Student: The target is Interleukin-32 isoform X1 from Bovidae, and the binder is a 74-residue minibinder.
Target sequence: MASTKDIDDFINSLKAKLFQFVELFCTNLQKKSEEEVCSDLILMESICSADMADAMDAQVNNSESCPLLRETLQELRRRVCEPSGSYSPPGRNQPFDSSTSRNWYDWILELFKELLRRLQQKFQKALEWLHQIAATCLQGLRIAAEAVWRVLNDFCSSLEQLFRSLIQV
Starting binder, our first baseline: NSKEFKERAIELYLKMKEANRTGEGDLEELIKEKEELKKELEEDVSESSKPAGYFIMSEMDSVERKIKAKRARQ

Computed backbone of the complex, before any changes:
């Protein structure tokens, strides 16, 4: 079980990674096609969910741990890393000019909100599933998964302000 | 194309993370696949997709270093 300082380091590392993803996503937005935006979101979802699963694994120390913890971590990883499917553009009434349209940036922001909502839902469902398992060896994992869910929640609430500051709209 | 590159890069990234987690797998083969993807990134990926490509390649380099460090401790 990690110390309080280790949990704070874990949370800060996750926040830094999410910030890095938003900065990357915002790079060259005006030159990206709709397909490139959607494929970037798939890439970010896959990396982010895998990195969060690895962070939880590292937090609970998987060497010589109880067999139930190991099995539960493997199933948790499967649940949070399951692909959510493609990102579909919202309906719109005109073709975008990606270099100039405010509707382009609003569309991109809504897709990024959808990415975060999907991740948040996965971790919320994983927490509900973990709650159903009454085992003391899983307490550290429940704490780590709750920390991830809280980081996602906090980040979702600040996303629009961050996005706008990066694109200077 | 750039979408196919991203799909293959995701697949390799996940393979490398699993190799690190389990301590198993052929590191030399994983490095070879990574270097092939690096070459594809420079030759076949659109300029607007290159930042995402550089990011995931950097993440794979970091995982490779972790695999090497973990195996050296054993």
């Amino acid at each position: 079980m990690a110390s309080t300082k280790d949990i704070d380091d874990f949370i800060n590392s996750l926040k830094a990674k999410l910030f890095q993803f938003v900065e990357l996503f915002c790079t060259n937005l005006q030159k990206k096609s709709e397909e490139e935006v959607c494929s970037d979101l798939i890439l970010m979802e896959s990396i982010c969910s895998a990195d969060m699963a690895d962070a939880m694994d590292a937090q609970v120390n998987n060497s010589e741990s109880c067999p139930l913890l190991r099995e539960t971590l493997q199933e948790l990883r499967r649940r949070v890393c399951e692909p959510s499917g493609s990102y579909s553009p919202p309906g719109r009434n005109q073709p975008f000019d990606s270099s100039t349209s405010r509707n382009w940036y609003d569309w991109i922001l809504e897709l990024f909100k959808e990415l975060l909502r999907r991740l948040q839902q996965k971790f919320q469902k994983a927490l509900e599933w973990l709650h159903q398992i009454a085992a003391t060896c899983l307490q550290g994992l429940r704490i780590a998964a709750e920390a991830v869910w809280r980081v996602l929640n906090d980040f979702c609430s600040s996303l629009e302000q961050l996005f706008r500051s990066l694109i200077q709209v | 194309n750039s979408k196919e590159f991203k799909e293959r890069a995701i697949e390799l990234y996940l393979k490398m993370k699993e190799a690190n987690r389990t301590g198993e797998g052929d590191l030399e083969e994983l490095i070879k696949e990574k270097e092939e993807l690096k070459k594809e990134l420079e030759e076949d990926v659109s300029e607007s997709s290159k930042p995402a490509g550089y990011f995931i390649m950097s993440e794979m380099d970091s995982v490779e270093r972790k695999i090497k460090a973990k195996r050296a401790r054993q």
Every structure here, and every gain, loss or tie, is a computed estimate, not a measurement.

Student: The first candidate carries I10R/R21E/S49N: two mutations on helix 1, one on helix 3. Would they make the binder better?

Tutor: Probably not; it looks much worse in the predictions. The binder's I10 packs on the target's I42, L43 and S46, and R10 still does, adding an H-bond to S46. E21 swaps a like-charge clash with the target's R77 for a salt bridge, but now sits near the acidic D54. N49 keeps the H-bond to the target's E36. These contacts don't explain so large a drop, and the mutations can't be separated.

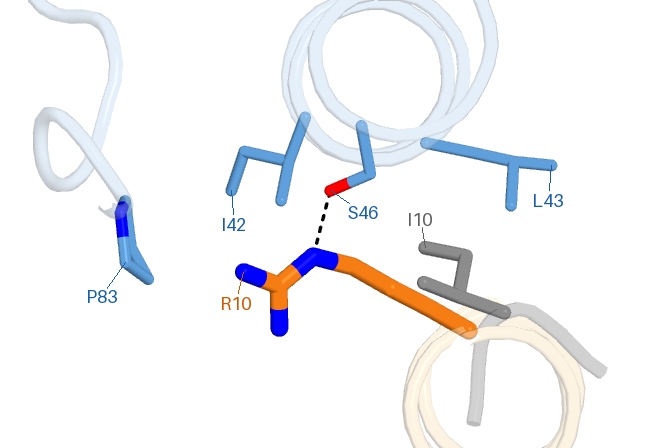
I10R in close-up, with the old side chain gray, the new one orange, and the target's I42, L43 and S46 in blue. Only one of the repeated predictions is pictured each time, with dashes for its possible hydrogen bonds; the text counts only contacts that most of the models share.

Student: Back to the starting baseline, then. Quick sanity check on P51A/I56L, both on helix 3: gain, loss, or wash?

Tutor: Loss, and a large one as predicted. In the baseline, the binder's P51 packs on the target's T27, while I56 packs on L43 and I47. The model gives no trustworthy pose for this candidate, so the new contacts can't be read. Both replacements are nonpolar, so polarity offers no easy explanation either.

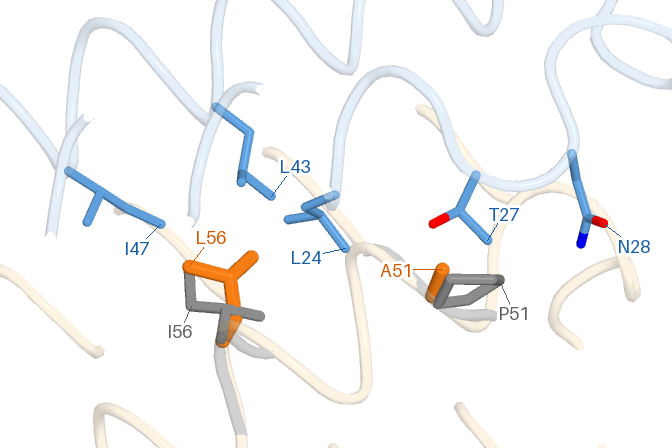
P51A and I56L, with the variant laid onto the earlier design's pose, near the target's T27, L43 and I47.

Student: Next is S48M/S49T, at the start of helix 3. Does the pair make the binder–target association less stable?

Tutor: Yes, the association is predicted to become much less stable. Both serines H-bond to the target's E36, and S48 also packs on K31 and K32. Again the modelled pose is too uncertain to show what replaces those contacts. One plausible reason is that M48 can't offer E36 a hydrogen bond from its side chain; threonine still could.

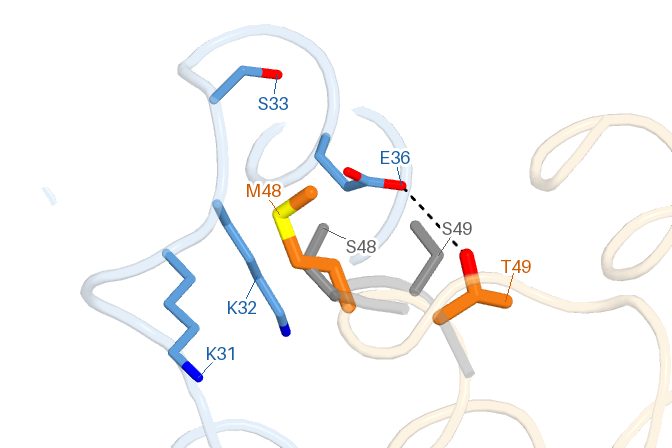
S48M and S49T beside the target's K31, K32 and E36.

Student: Now K6R/Y13R on helix 1, with F55L on helix 3. Sort it into one of three bins: stronger binder, weaker binder, or no change.

Tutor: Weaker binder, by a wide predicted margin. K6 bonds to the target's S39 and forms a salt bridge with D40; Y13 packs on I47 and H-bonds to D51; F55 packs on F21, L24 and I47. No reliable pose shows what survives. R6 keeps the positive charge, so the loss may lie more in giving up two aromatic rings, though the candidate can't prove that.

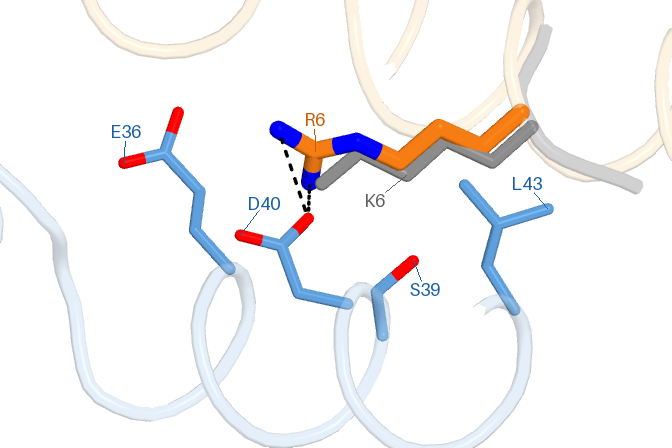
K6R near the target's S39, D40 and L43.

Student: Still on the starting baseline, would K3V/I10R/S48A make the binder better? I10R is back, in new company.

Tutor: Probably, yes: a plain predicted improvement. V3 packs on the target's S39 as well as E35, which K3 already touched. R10 keeps L43 and S46 but gives up I42. A48 loses the H-bond to E36 yet still packs on K31 and K32, and the binder's S2 now bonds to E36 instead. That replacement may help offset the loss, but no single mutation earns the credit. All three carry forward into the new baseline.

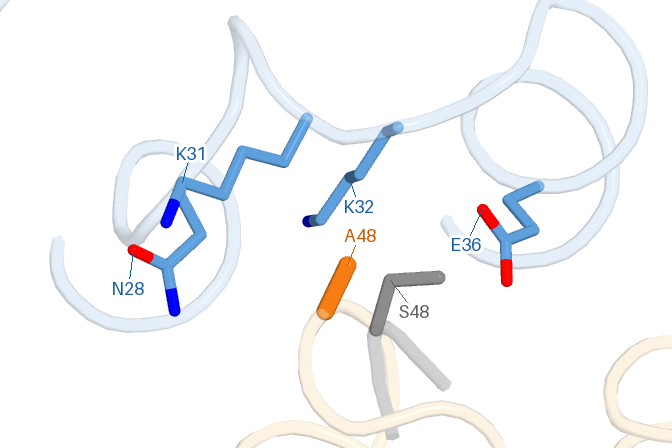
S48A beside the target's K31, K32 and E36.

Student: On that new baseline, a quick sanity check on V3I/A52D: gain, loss, or wash?

Tutor: Wash, according to the predictions. I3 adds contact with the target's E36 to those with E35 and S39. A52 makes only fleeting contact with D40 and L43; D52 gains a salt bridge with K32 but lies close to the like-charged D40. Meanwhile K6 loses its H-bonds to E36 and S39. Gains and losses may roughly cancel. The baseline stays.

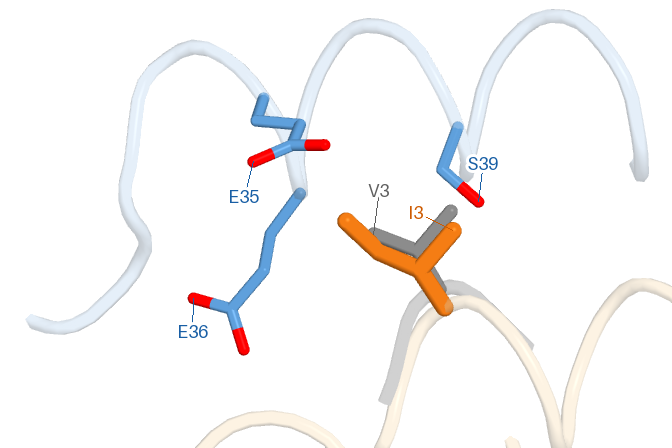
V3I near the target's E35, E36 and S39.

Student: Does R21M/F55N, one mutation on helix 1 and one on helix 3, make the association less stable?

Tutor: Yes, much less stable, as modelled. The binder's R21 packs on the target's R77 despite their like charges, while F55 packs on K17, Q20, F21, L24 and I47. The new pose isn't dependable. A likely reason is that N55, small and polar, is a poor substitute for an aromatic ring among nonpolar neighbors, but R21M changed too.

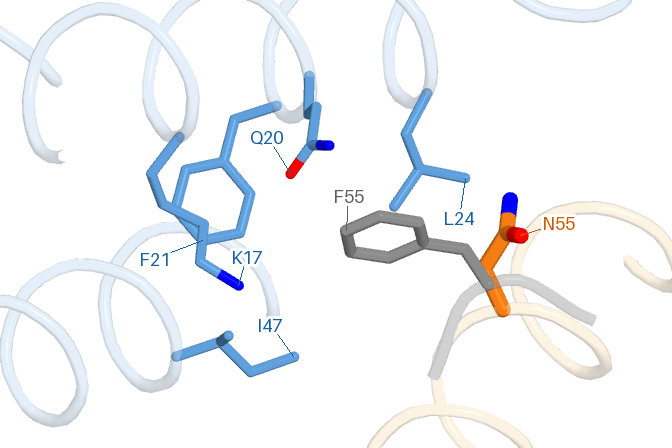
F55N near the target's F21, L24 and I47.

Student: Sort K6Y/A52G/F55L into a bin: stronger, weaker, or no change?

Tutor: Weaker binder, with a large predicted drop. Y6 H-bonds to the target's D40 and packs on L43, but it can't keep lysine's salt bridge with D40. L55 holds F21 and L24 while losing K17, Q20 and I47. G52 makes no lasting contact. The lost charge pairing and smaller nonpolar surface plausibly both hurt.

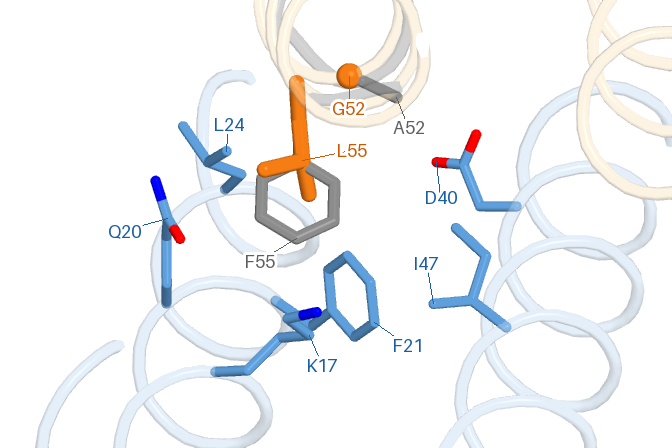
F55L and A52G near the target's F21, L24 and D40.

Student: F55L appears again with S2R/K6Q on helix 1. Would this set make the binder better?

Tutor: Probably not; it looks far worse in the predictions. R2 gains a salt bridge with the target's E36. Q6 still bonds to D40, but without a charge, and loses its bonds to E36 and S39. L55 keeps F21, L24 and I47 but drops K17 and Q20. The new charge pair evidently doesn't compensate. Notice that F55L has always come with a change at K6, so neither is isolated.

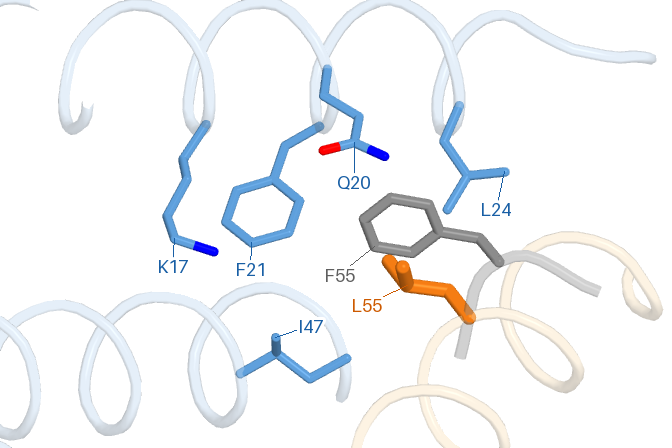
F55L near the target's K17, F21 and L24.

Student: Quick sanity check on A52V/S58N, both on helix 3: gain, loss, or wash?

Tutor: Gain, a plain one by prediction. Where A52 made only passing contact, V52 packs on the target's F21, L24 and D40. Neither S58 nor N58 touches the target steadily. The larger nonpolar side chain at 52 is therefore the likelier source, though the two weren't tested apart. Both carry forward, so the baseline now has V3, R10, A48, V52 and N58.

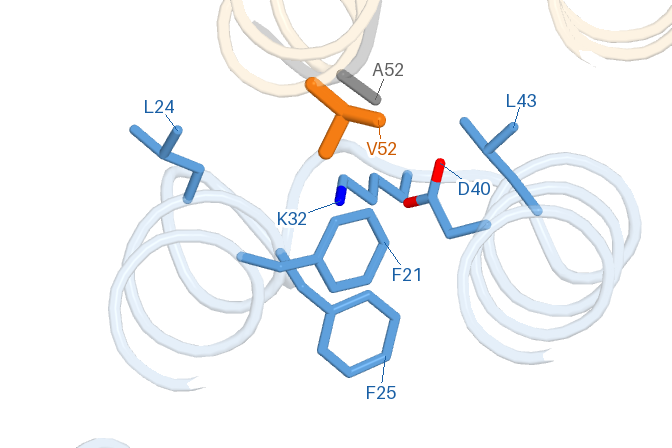
A52V near the target's F21, L24 and D40.

Student: Against that baseline, does S2L/E47D/S49A make the association less stable?

Tutor: Yes, it is predicted to become less stable. The binder's S2 and S49 both H-bond to the target's E36. L2 still packs there but can't make that side-chain bond, and A49 hardly reaches E36. Position 47 only grazes N28 before and after. Losing polar partners for an acidic residue is the likely reason.

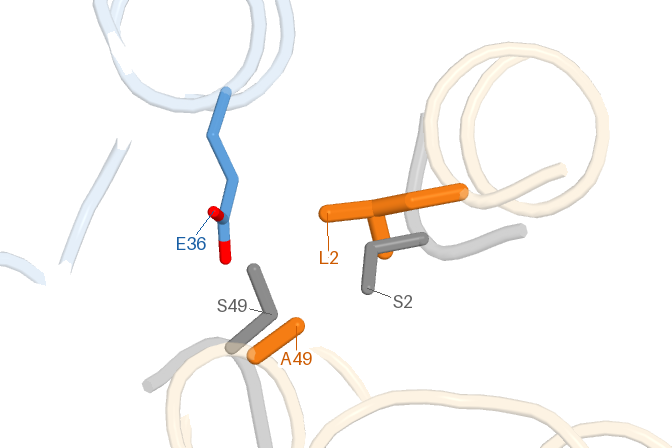
S2L and S49A beside the target's E36.

Student: Sort R10E/Y13N/E47Q: stronger binder, weaker binder, or no change?

Tutor: Weaker binder, by a large predicted margin. R10 packs on the target's I42, L43 and S46, while Y13 packs on I47 and bonds to D51. E10 and N13 keep no steady contact at all, and neither does Q47. Asparagine's smaller, non-aromatic side chain may be part of the reason, but R10E could matter just as much.

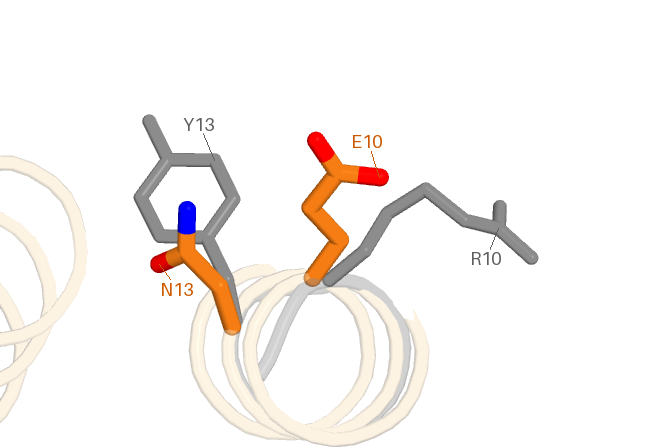
R10E and Y13N, with the old binder laid onto the new pose and no target residue close enough to be drawn.

Student: Would L14F/S46Y/E59R, spread over helix 1, a loop and helix 3, make the binder better?

Tutor: Probably not; it looks worse in the predictions. F14 packs more firmly on the target's S46 and A50. But Y46 loses the binder S46's H-bond to the target's E36, and R59 trades a salt bridge with the target's K17 for one with D51. Binder Y13 also loses its bond to D51. Together, those losses may outweigh the added packing.

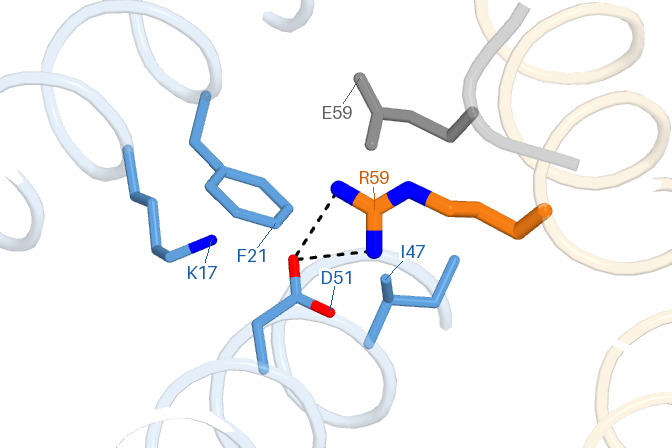
E59R near the target's K17 and D51.

Student: Quick sanity check on V3K/L14Q/K17R, all on helix 1: gain, loss, or wash?

Tutor: Wash, as computed. K3 forms a salt bridge with the target's E35 but no longer packs on S39. Q14 H-bonds to the target's S46. R17 keeps the binder K17's salt bridges with D51 and D54, though it comes near the target's own K17. Y13's bond to D51 is lost. Preserving the positive charge at 17 may explain why little changes.

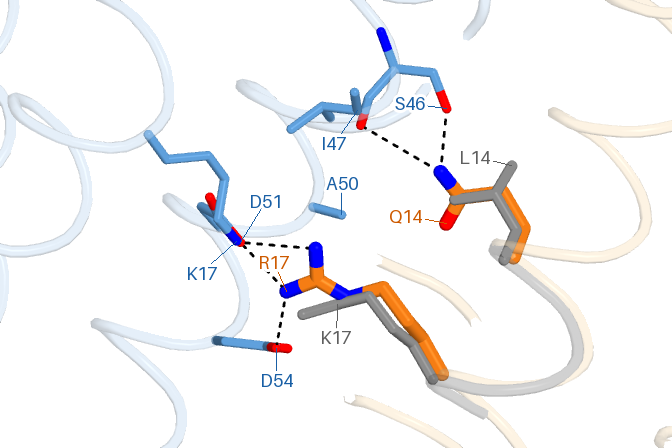
K17R and L14Q near the target's S46, D51 and D54.

Student: Does A48I/E59A, both on helix 3, make the association less stable?

Tutor: No, predicted stability is about the same. I48 still packs on the target's K31 and K32, and its backbone now H-bonds to N28. A59 gives up the salt bridge with the target's K17. The new contacts may offset that loss, so this doesn't prove E59 is dispensable by itself.

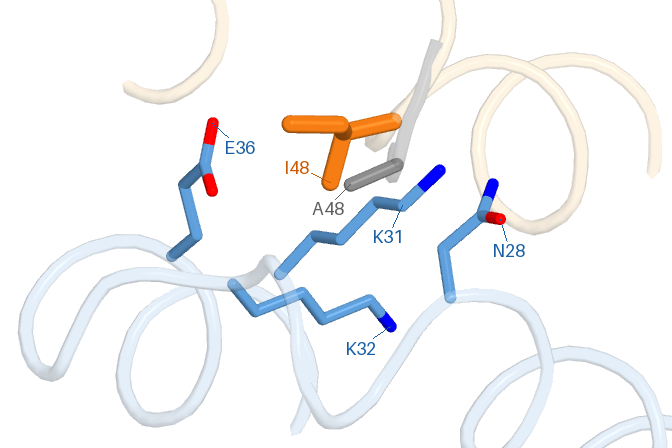
A48I near the target's N28, K31 and K32.

Student: Sort K15R/E36R/I56A into a bin: stronger, weaker, or no change?

Tutor: No change, by prediction. The binder's positions 15 and 36 don't touch the target before or after. A56 is smaller than isoleucine, loses I47 and only skims L43. K17 loses its salt bridge with D51, while K6 gains packing on L43 and Y13 on A50. Those shifts may compensate.

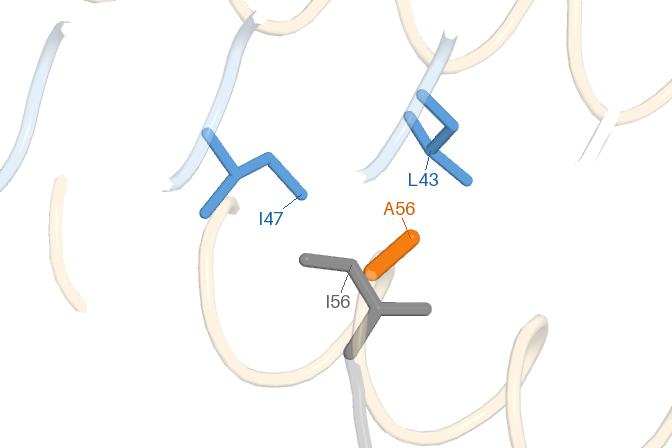
I56A near the target's L43 and I47.

Student: Would K17R/A48P make the binder better?

Tutor: Probably not; it looks unchanged in the model. R17 retains salt bridges with the target's D51 and D54 and adds an H-bond to the backbone of A50. P48 still packs on K31 and K32, but Y13 loses its bond to D51. Keeping the positive charge at 17 again fits a neutral result.

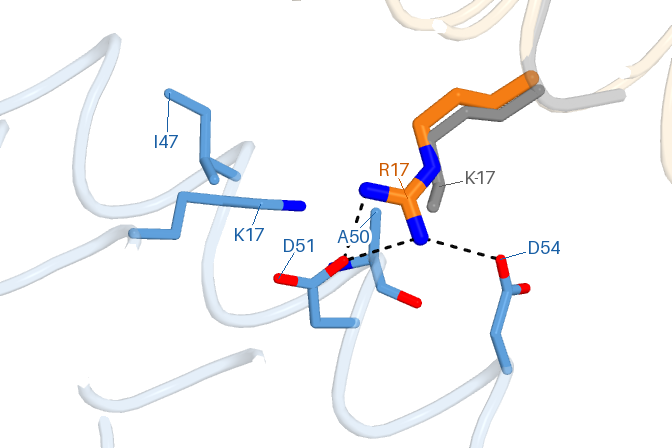
K17R near the target's A50, D51 and D54.

Student: Quick sanity check on V3A/R21K/I56L: gain, loss, or wash?

Tutor: Loss, a plain one in the predictions. A3 touches the target's E35 but not S39, consistent with its smaller side chain. K21 gains a salt bridge with D57 and leaves R77, while L56 keeps L43 and I47. The reduced contact at position 3 may contribute, but the set doesn't isolate it.

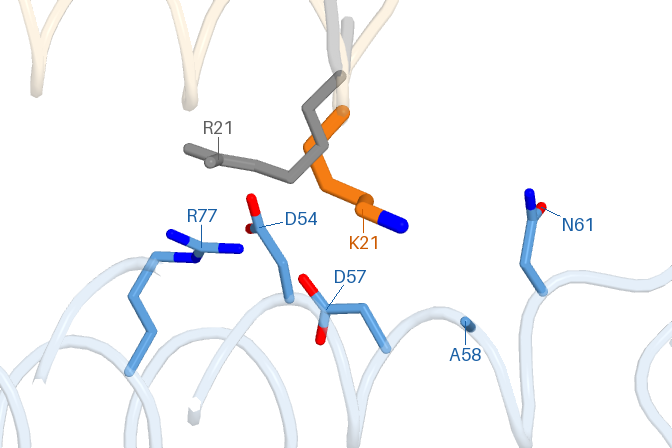
R21K near the target's D54, D57 and R77.

Student: So which design stands at the end?

Tutor: The baseline with K3V/I10R/S48A/A52V/S58N, predicted to be far better than the start.
Final sequence: NSVEFKERARELYLKMKEANRTGEGDLEELIKEKEELKKELEEDVSEASKPVGYFIMNEMDSVERKIKAKRARQ

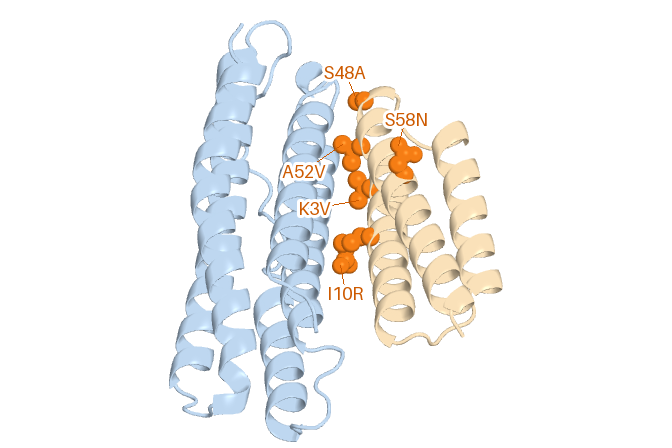
The whole final complex, with the target pale blue, the binder pale orange, and side chains that differ from the start shown as orange spheres.

Student: What does this target want from a binder?

Tutor: The predictions favor a nonpolar stripe flanked by well-placed charges. On helix 3, keep F55 against the target's F21 and L24: leucine and asparagine there appear only in large losses, though never alone. V52 extends that patch. I56 faces L43 and I47, but alanine was tolerated in one set.

On helix 1, keep a positive charge at 17 for D51 and D54; lysine and arginine look interchangeable. K6 pairs with D40, and every replacement tried coincided with a large loss, always alongside F55L. Y13 supplies an aromatic contact with I47. R10 works in the final design, though I10R also appeared in a losing set; the acidic E10 lost contact.

Around the target's E36, the predictions favor small polar residues at 2, 46 and 49. Position 48 is more flexible: alanine, isoleucine and proline all pack on K31 and K32. Position 3 accepts valine, isoleucine or lysine, with alanine less promising.

Avoid shrinking F55, dropping the charges at 6 and 17, or stripping away the polar partners of E36. And don't count on one new salt bridge to rescue a design: several losing candidates gained one.